Student: The site on this target features a tryptophan on a helix, close to a short hydrophobic strand. The protein is an Immunity protein 52 domain-containing protein from Archangiaceae, and the binder is a nanobody.

The target sequence is MTTPVLVNVLKAMVLAWDPVFGVVASDELRWALRPERDPRGFAGWLTYVARARGDVPPLPPPVRAEQVEDKGSVMVLAPERLSASNPEHLALGRRVQEALDAKGLLRPVLS

The starting nanobody is QVQLQESGGGLVQAGGSLRLSCAASERTSSIYAMGWFRQAPGREREFLAQIRWSDGSTYYAESVKDRTTISRDNAKNTVYLEMNNLNADDTGIYFCAALIARRGPFYFARDYWGQGTQVTVSS

The predicted pose of the binder on its target:
Amino acid sequence: MTTPVLVNVLKAMVLAWDPVFGVVASDELRWALRPERDPRGFAGWLTYVARARGDVPPLPPPVRAEQVEDKGSVMVLAPERLSASNPEHLALGRRVQEALDAKGLLRPVLS
Amino acid sequence: QVQLQESGGGLVQAGGSLRLSCAASERTSSIYAMGWFRQAPGREREFLAQIRWSDGSTYYAESVKDRTTISRDNAKNTVYLEMNNLNADDTGIYFCAALIARRGPFYFARDYWGQGTQVTVSS
Repeated sequence: MTTPVLVNVLKAMVLAWDPVFGVVASDELRWALRPERDPRGFAGWLTYVARARGDVPPLPPPVRAEQVEDKGSVMVLAPERLSASNPEHLALGRRVQEALDAKGLLRPVLS
Repeated sequence: QVQLQESGGGLVQAGGSLRLSCAASERTSSIYAMGWFRQAPGREREFLAQIRWSDGSTYYAESVKDRTTISRDNAKNTVYLEMNNLNADDTGIYFCAALIARRGPFYFARDYWGQGTQVTVSS
């Protein structure tokens, strides 16, 4: 499944279920970026945040953001799948996560 | 798909206490957190407290933390709110909310809200 196809599948699921947050990441990447005990959300290869949570800040290259109708934004962190074994992928994921955390976009969802 | 039912609202005397409960309409292992909000007439909805389902950890709004307790009955998918030393500013509609998370190749989370229960504090 190519990256553009996966993004379209993610958008379809957003439209069908109307989530406040979504992410595509391997288990290893998730664990590396945000320990299980941390209640905040995490940034993944594909990251969705609903409009109601706030505006997505400027993000570093190669990150792209795409709108899902009036629901929110899907962030595509890189054209290739992120891997926890790749130090550049981890550094990118952490940088994006920090930017989203600074805007409160990854706050525990009910607070 | 998930319905929340609040109970325990009504008329309370100033200086008194409230105890609200909120049950999810179906048992689900996908509850990530539940919590409480309130809304006074003409004001924005205000966060009060939440509890994470996996470990019972709690988070409170600073304005109410000294007199508020959130608790849960995990087996019943039910969350409770106790608030003491009520005053007129506590009058409003109290809402229960739940965060439901779905794990899989796509991890998604969605909130669900109850209809609200009126609490009125009289002097």

How do they meet?

Tutor: Mostly through the nanobody's CDR3, which makes backbone hydrogen bonds with target strand residues V20, F21 and V23 and lies against that tryptophan, W17. Numbering is sequential along each chain, with no antibody scheme. Every structure and binding change here is a computational prediction, not an observation.

Student: Binder R110, in CDR3, hydrogen-bonds to the backbone of target W17 and rests against W17, D18 and P19. Is the R110F mutant a stronger or weaker binder than the parent sequence, our best so far?

Tutor: Weaker, by prediction, with no reliable pose. A phenyl ring cannot donate that hydrogen bond and probably suits the acidic D18 less well.

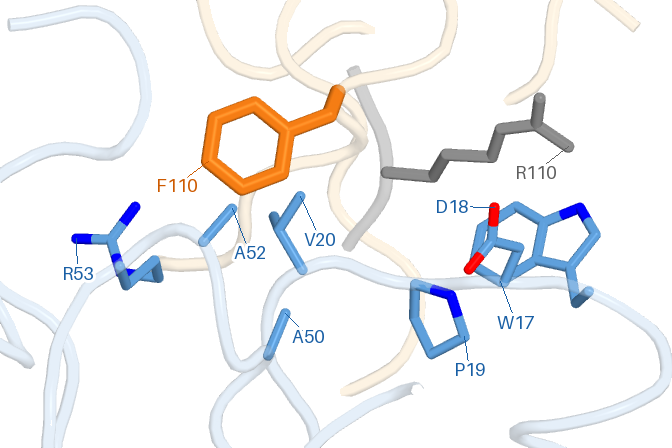
R110F laid onto the parent's pose near target W17, D18 and P19, with the old side chain gray, the new one orange and target residues blue. Here and below, any dashes link polar atoms that lie close in one sampled model; the description keeps to bonds found in a majority of the models.

Student: Were the binder to carry R110V at that same spot, how would it fare?

Tutor: Likely worse than the parent sequence. Its placement is uncertain too, but valine lacks arginine's reach, charge and hydrogen-bonding groups, any of which may matter.

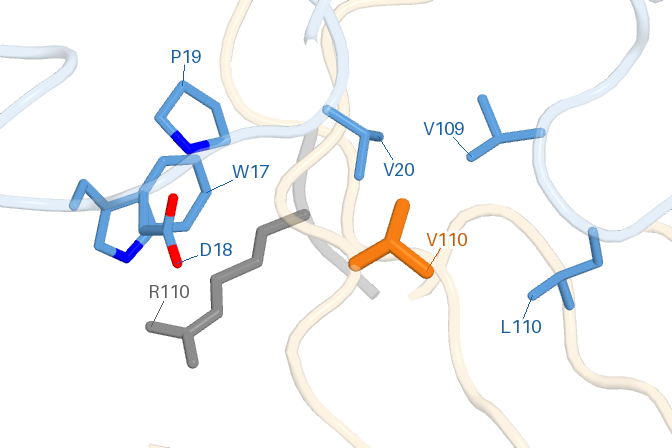
R110V laid onto the parent's pose, with target W17, D18, P19 and V20.

Student: Binder R102, also in CDR3, leans on target W17. Would you expect R102S to destabilise the complex?

Tutor: Yes, it is likely destabilised. No dependable pose emerges, though serine presumably cannot cover an indole ring as a long, cationic arginine can.

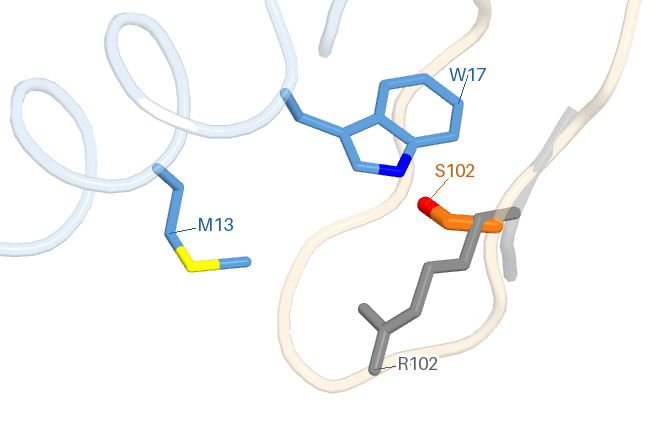
R102S beside target M13 and W17.

Student: CDR3 residue D111 only grazes target V20 and L110. Is binding increased, decreased or unchanged by D111S?

Tutor: Decreased, in the prediction, and the binding geometry is unresolved. Such faint contacts don't explain the loss; the aspartate may help shape the loop.

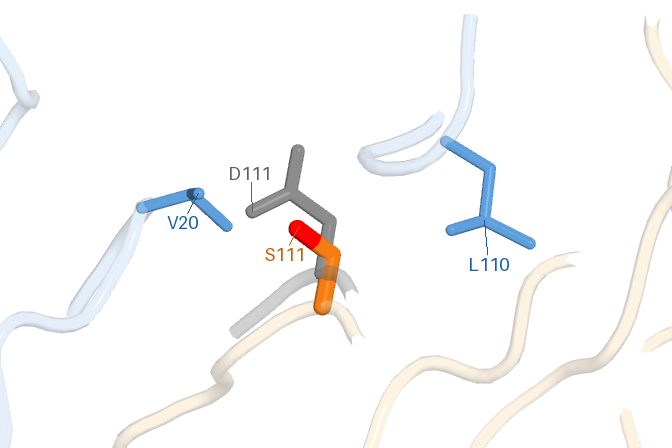
D111S with target V20 and L110.

Student: Next to it, binder Y112 brushes target W17. How does Y112N alter the interaction?

Tutor: The predicted interaction is diminished, with no trustworthy pose to inspect. Perhaps the ring supports CDR3 itself, since it offers the target so little.

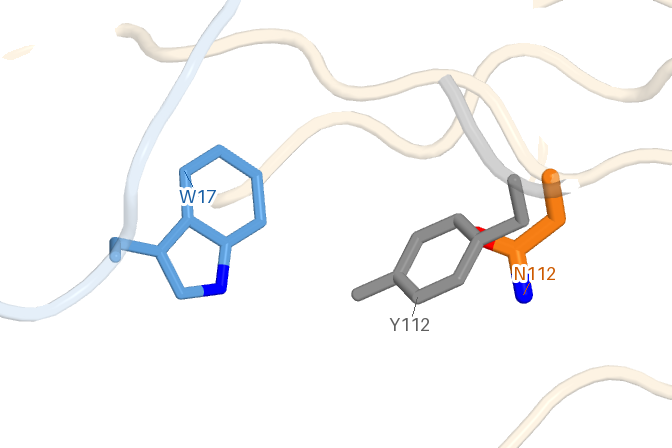
Y112N with target W17.

Student: CDR3 residue F106 sits among target helix residues L6, V9, L10 and M13 and strand residue V24. Is F106Y stronger or weaker?

Tutor: It is predicted to be weaker, and cannot be placed with confidence. The pocket is nonpolar, so an added hydroxyl would probably give up water without finding a hydrogen-bond partner.

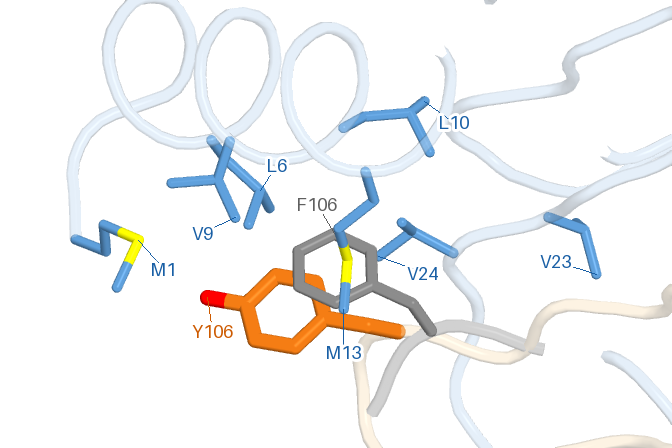
F106Y among target L6, V9, L10, M13 and V24.

Student: In CDR3, L99 contacts target L110, while Y107 lies against target F21 and V23 and pairs its backbone with V23. How would L99I+Y107F fare?

Tutor: Likely better, so this mutant becomes the parent sequence. I99 reaches target V109 as well as L110, and F107 keeps the tyrosine's contacts. Either the broader contact or the removal of a hydroxyl beside nonpolar residues could help; this mutant cannot separate them.

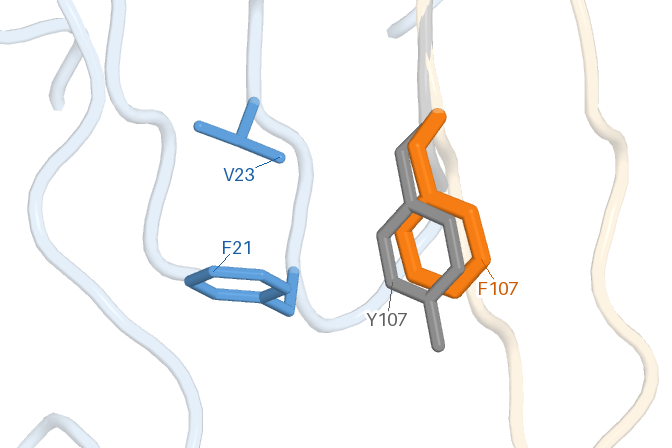
The Y107F mutation with target F21 and V23.

Student: G35, in CDR1, is at the very edge of contact with target L110. Would G35S destabilise the complex?

Tutor: Yes, that is the expectation. Serine meets L110 just as faintly, so the contacts give no explanation. There may be little room for a side chain within the nanobody here.

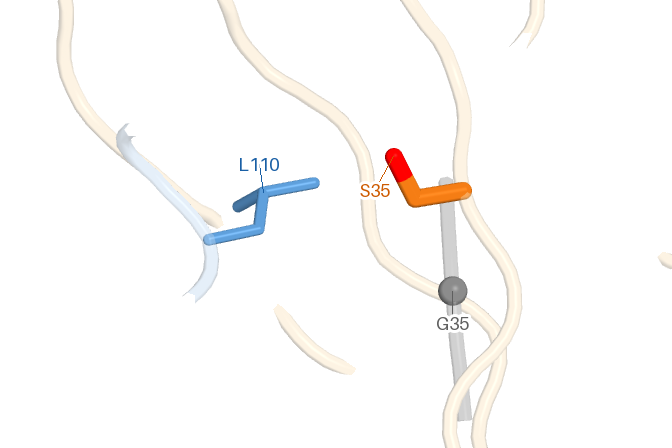
G35S near target L110.

Student: CDR3 residue A109 makes backbone hydrogen bonds with target V20 and F21. How would you classify the effect of A109I?

Tutor: Predicted binding is greatly decreased, and no convincing pose remains. Isoleucine branches right beside the backbone, which may crowd the close pairing of the two chains.

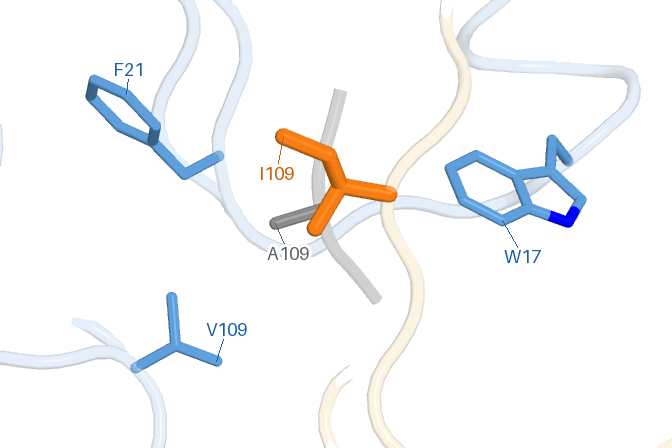
A109I laid onto the parent's pose, with target W17, F21 and V109.

Student: Binder R102 still rests on target W17. What does R102S do now that the parent sequence carries L99I+Y107F?

Tutor: The modelled interaction is again diminished. Serine does touch W17, but binder R110 loses its contact with target P19. Arginine probably covers the ring better and may help seat the rest of the loop.

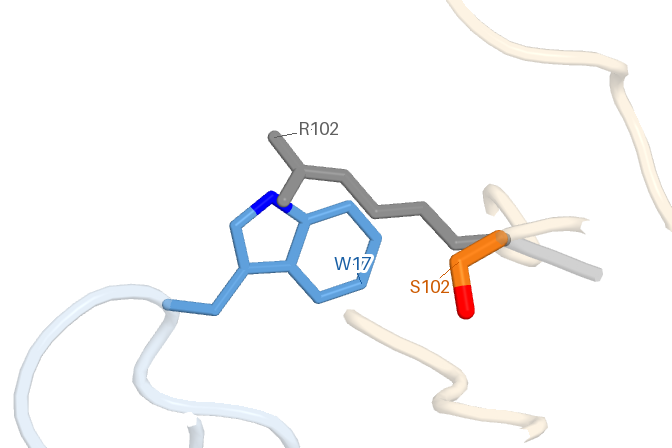
R102S with target W17.

Student: In this parent sequence, R110 hydrogen-bonds to the backbone of target W17 and contacts W17 and P19. Is R110M stronger or weaker?

Tutor: Far weaker, as computed, with no settled pose. Methionine is long and flexible, so those traits seem insufficient. All three replacements lack the charged, hydrogen-bonding guanidinium group, which is probably what this spot needs.

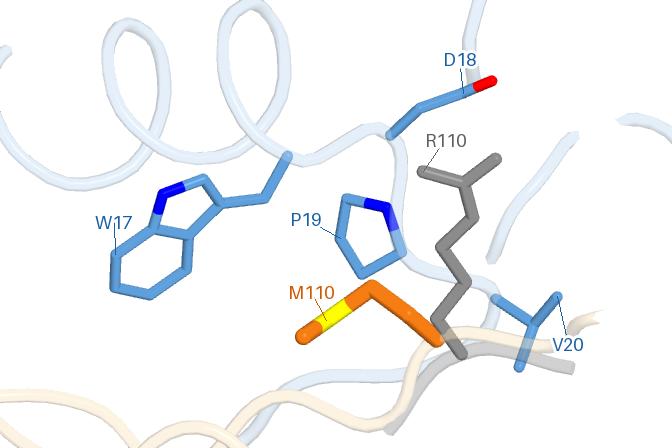
R110M with target W17, D18, P19 and V20.

Student: CDR3 residue F108 touches target L10, M13, V14, W17, P19 and G22. How would the binder fare with F108L?

Tutor: Likely better, and the mutation is carried forward. Leucine keeps only M13, W17 and P19, while binder D55 gains a salt bridge to target R37. The smaller side chain may fit more comfortably between helix and strand. Touching more residues need not mean fitting better.

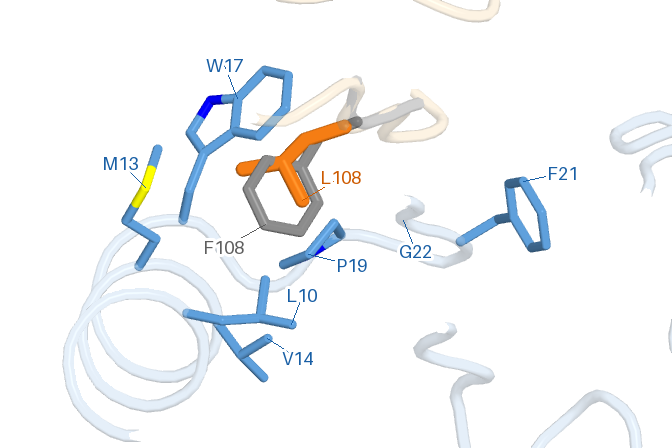
F108L among target L10, M13, V14, W17, P19 and G22.

Student: Binder I99 lies against target V109 and L110. Would the reversion I99L destabilise the complex?

Tutor: No, stability likely stays about the same, and the parent sequence keeps I99. Leucine touches both residues too. Elsewhere, binder Q50 and A97 gain contacts with target P108 and L110 respectively, binder I100 leaves W17, and D55 trades its salt bridge for proximity to the like-charged target E36. The tie hints that Y107F drove the earlier gain, although the background has since changed.

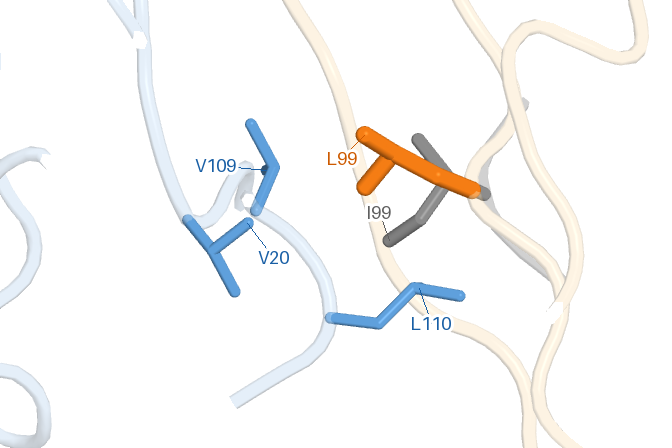
I99L with target V20, V109 and L110.

Student: R52, in CDR2, skims the target loop from E36 to P39. Does R52P increase binding, decrease it or leave it unchanged?

Tutor: Predicted binding is essentially unchanged, so R52 stays. Proline makes no lasting target contact, and the D55 salt bridge to target R37 disappears, suggesting that this polar edge contributes little.

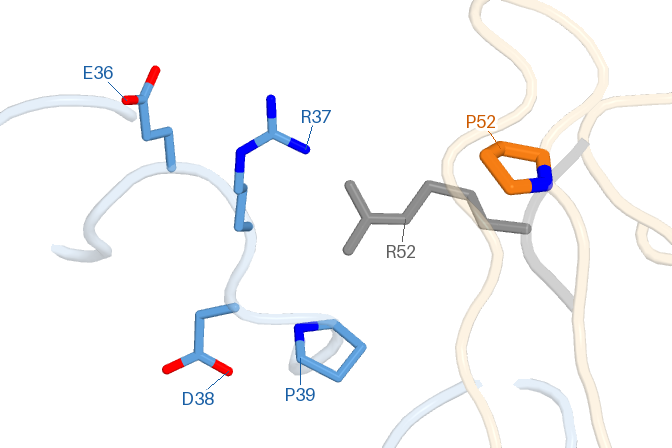
R52P with target E36, R37, D38 and P39.

Student: Binder A109 pairs through its backbone with target V20 and F21. How does A109L alter the interaction?

Tutor: The predicted interaction is enhanced, and A109L joins the parent sequence. Leucine retains the hydrogen bonds and settles against target F21, which binder F107 now leaves. It branches one carbon farther out than isoleucine, so it may reach the ring without crowding the backbone. That comparison is imperfect, because A109I has F108 as its neighbour and A109L has L108.

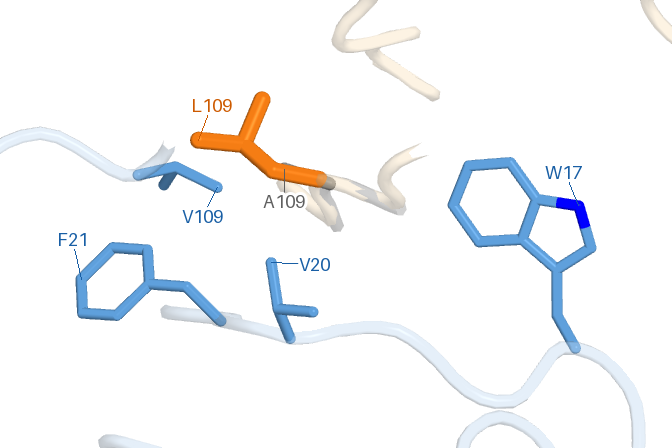
A109L with target W17, V20, F21 and V109.

Student: Binder Y112 still has only a glancing contact with target W17. Is Y112K stronger or weaker?

Tutor: Weaker, according to the prediction. Lysine finds no consistent target contact. As with asparagine, the interface explains little, and the ring may matter for the nanobody's own structure.

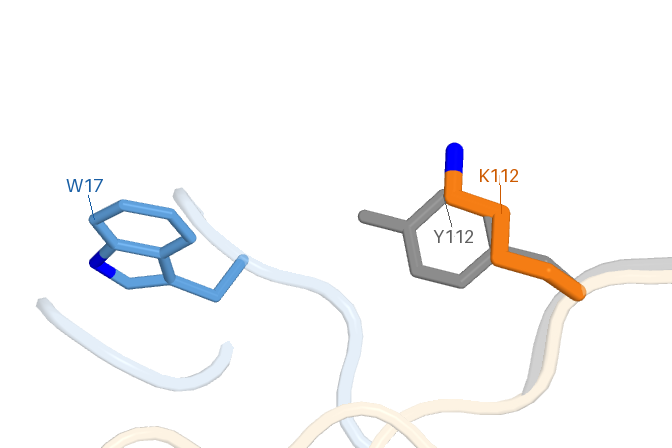
Y112K with target W17.

Student: Which design comes out best overall?

Tutor: The one carrying L99I+Y107F+F108L+A109L. It is predicted to bind far better than the starting nanobody, with a confidently modelled interface.

Its sequence is QVQLQESGGGLVQAGGSLRLSCAASERTSSIYAMGWFRQAPGREREFLAQIRWSDGSTYYAESVKDRTTISRDNAKNTVYLEMNNLNADDTGIYFCAAIIARRGPFFLLRDYWGQGTQVTVSS

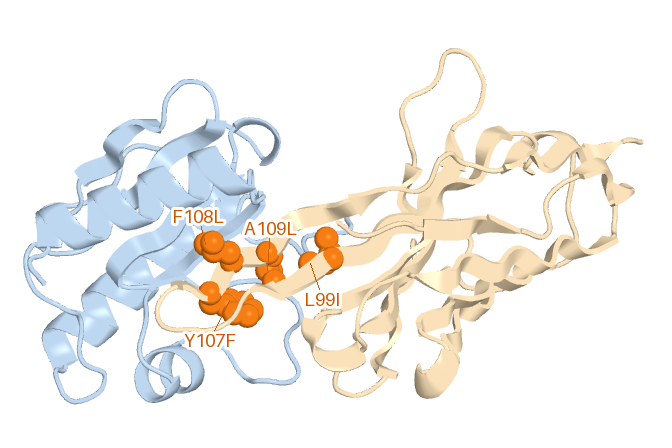
The whole final complex, with the target pale blue, the binder pale orange and side chains that differ from the start as orange spheres.

Student: What does this target want from a binder, then?

Tutor: The predictions favor a CDR3 that pairs its backbone with target V20, F21 and V23 and presents well-fitted nonpolar side chains. That means phenylalanine at binder 106 in the pocket by the helix, probably phenylalanine at 107 against V23, leucine at 108 against M13, W17 and P19, and leucine at 109 against F21.

Around target W17, they favor arginine at binder 102 to contact the tryptophan and at 110 to hydrogen-bond to its backbone. A second patch surrounds target L110 with binder F37, F47, Q50 and residue 99, where isoleucine and leucine serve about equally. Binder R52 hydrogen-bonds to the backbone of target E36 in the final model, but appears dispensable in the earlier comparison.

In the binder, the predictions argue against a hydroxyl on the ring at 106, isoleucine at 109, nonpolar replacements at 110 and serine at 102. They also favor keeping G35, D111 and Y112, which hardly meet the target, yet lose predicted binding with every replacement tried.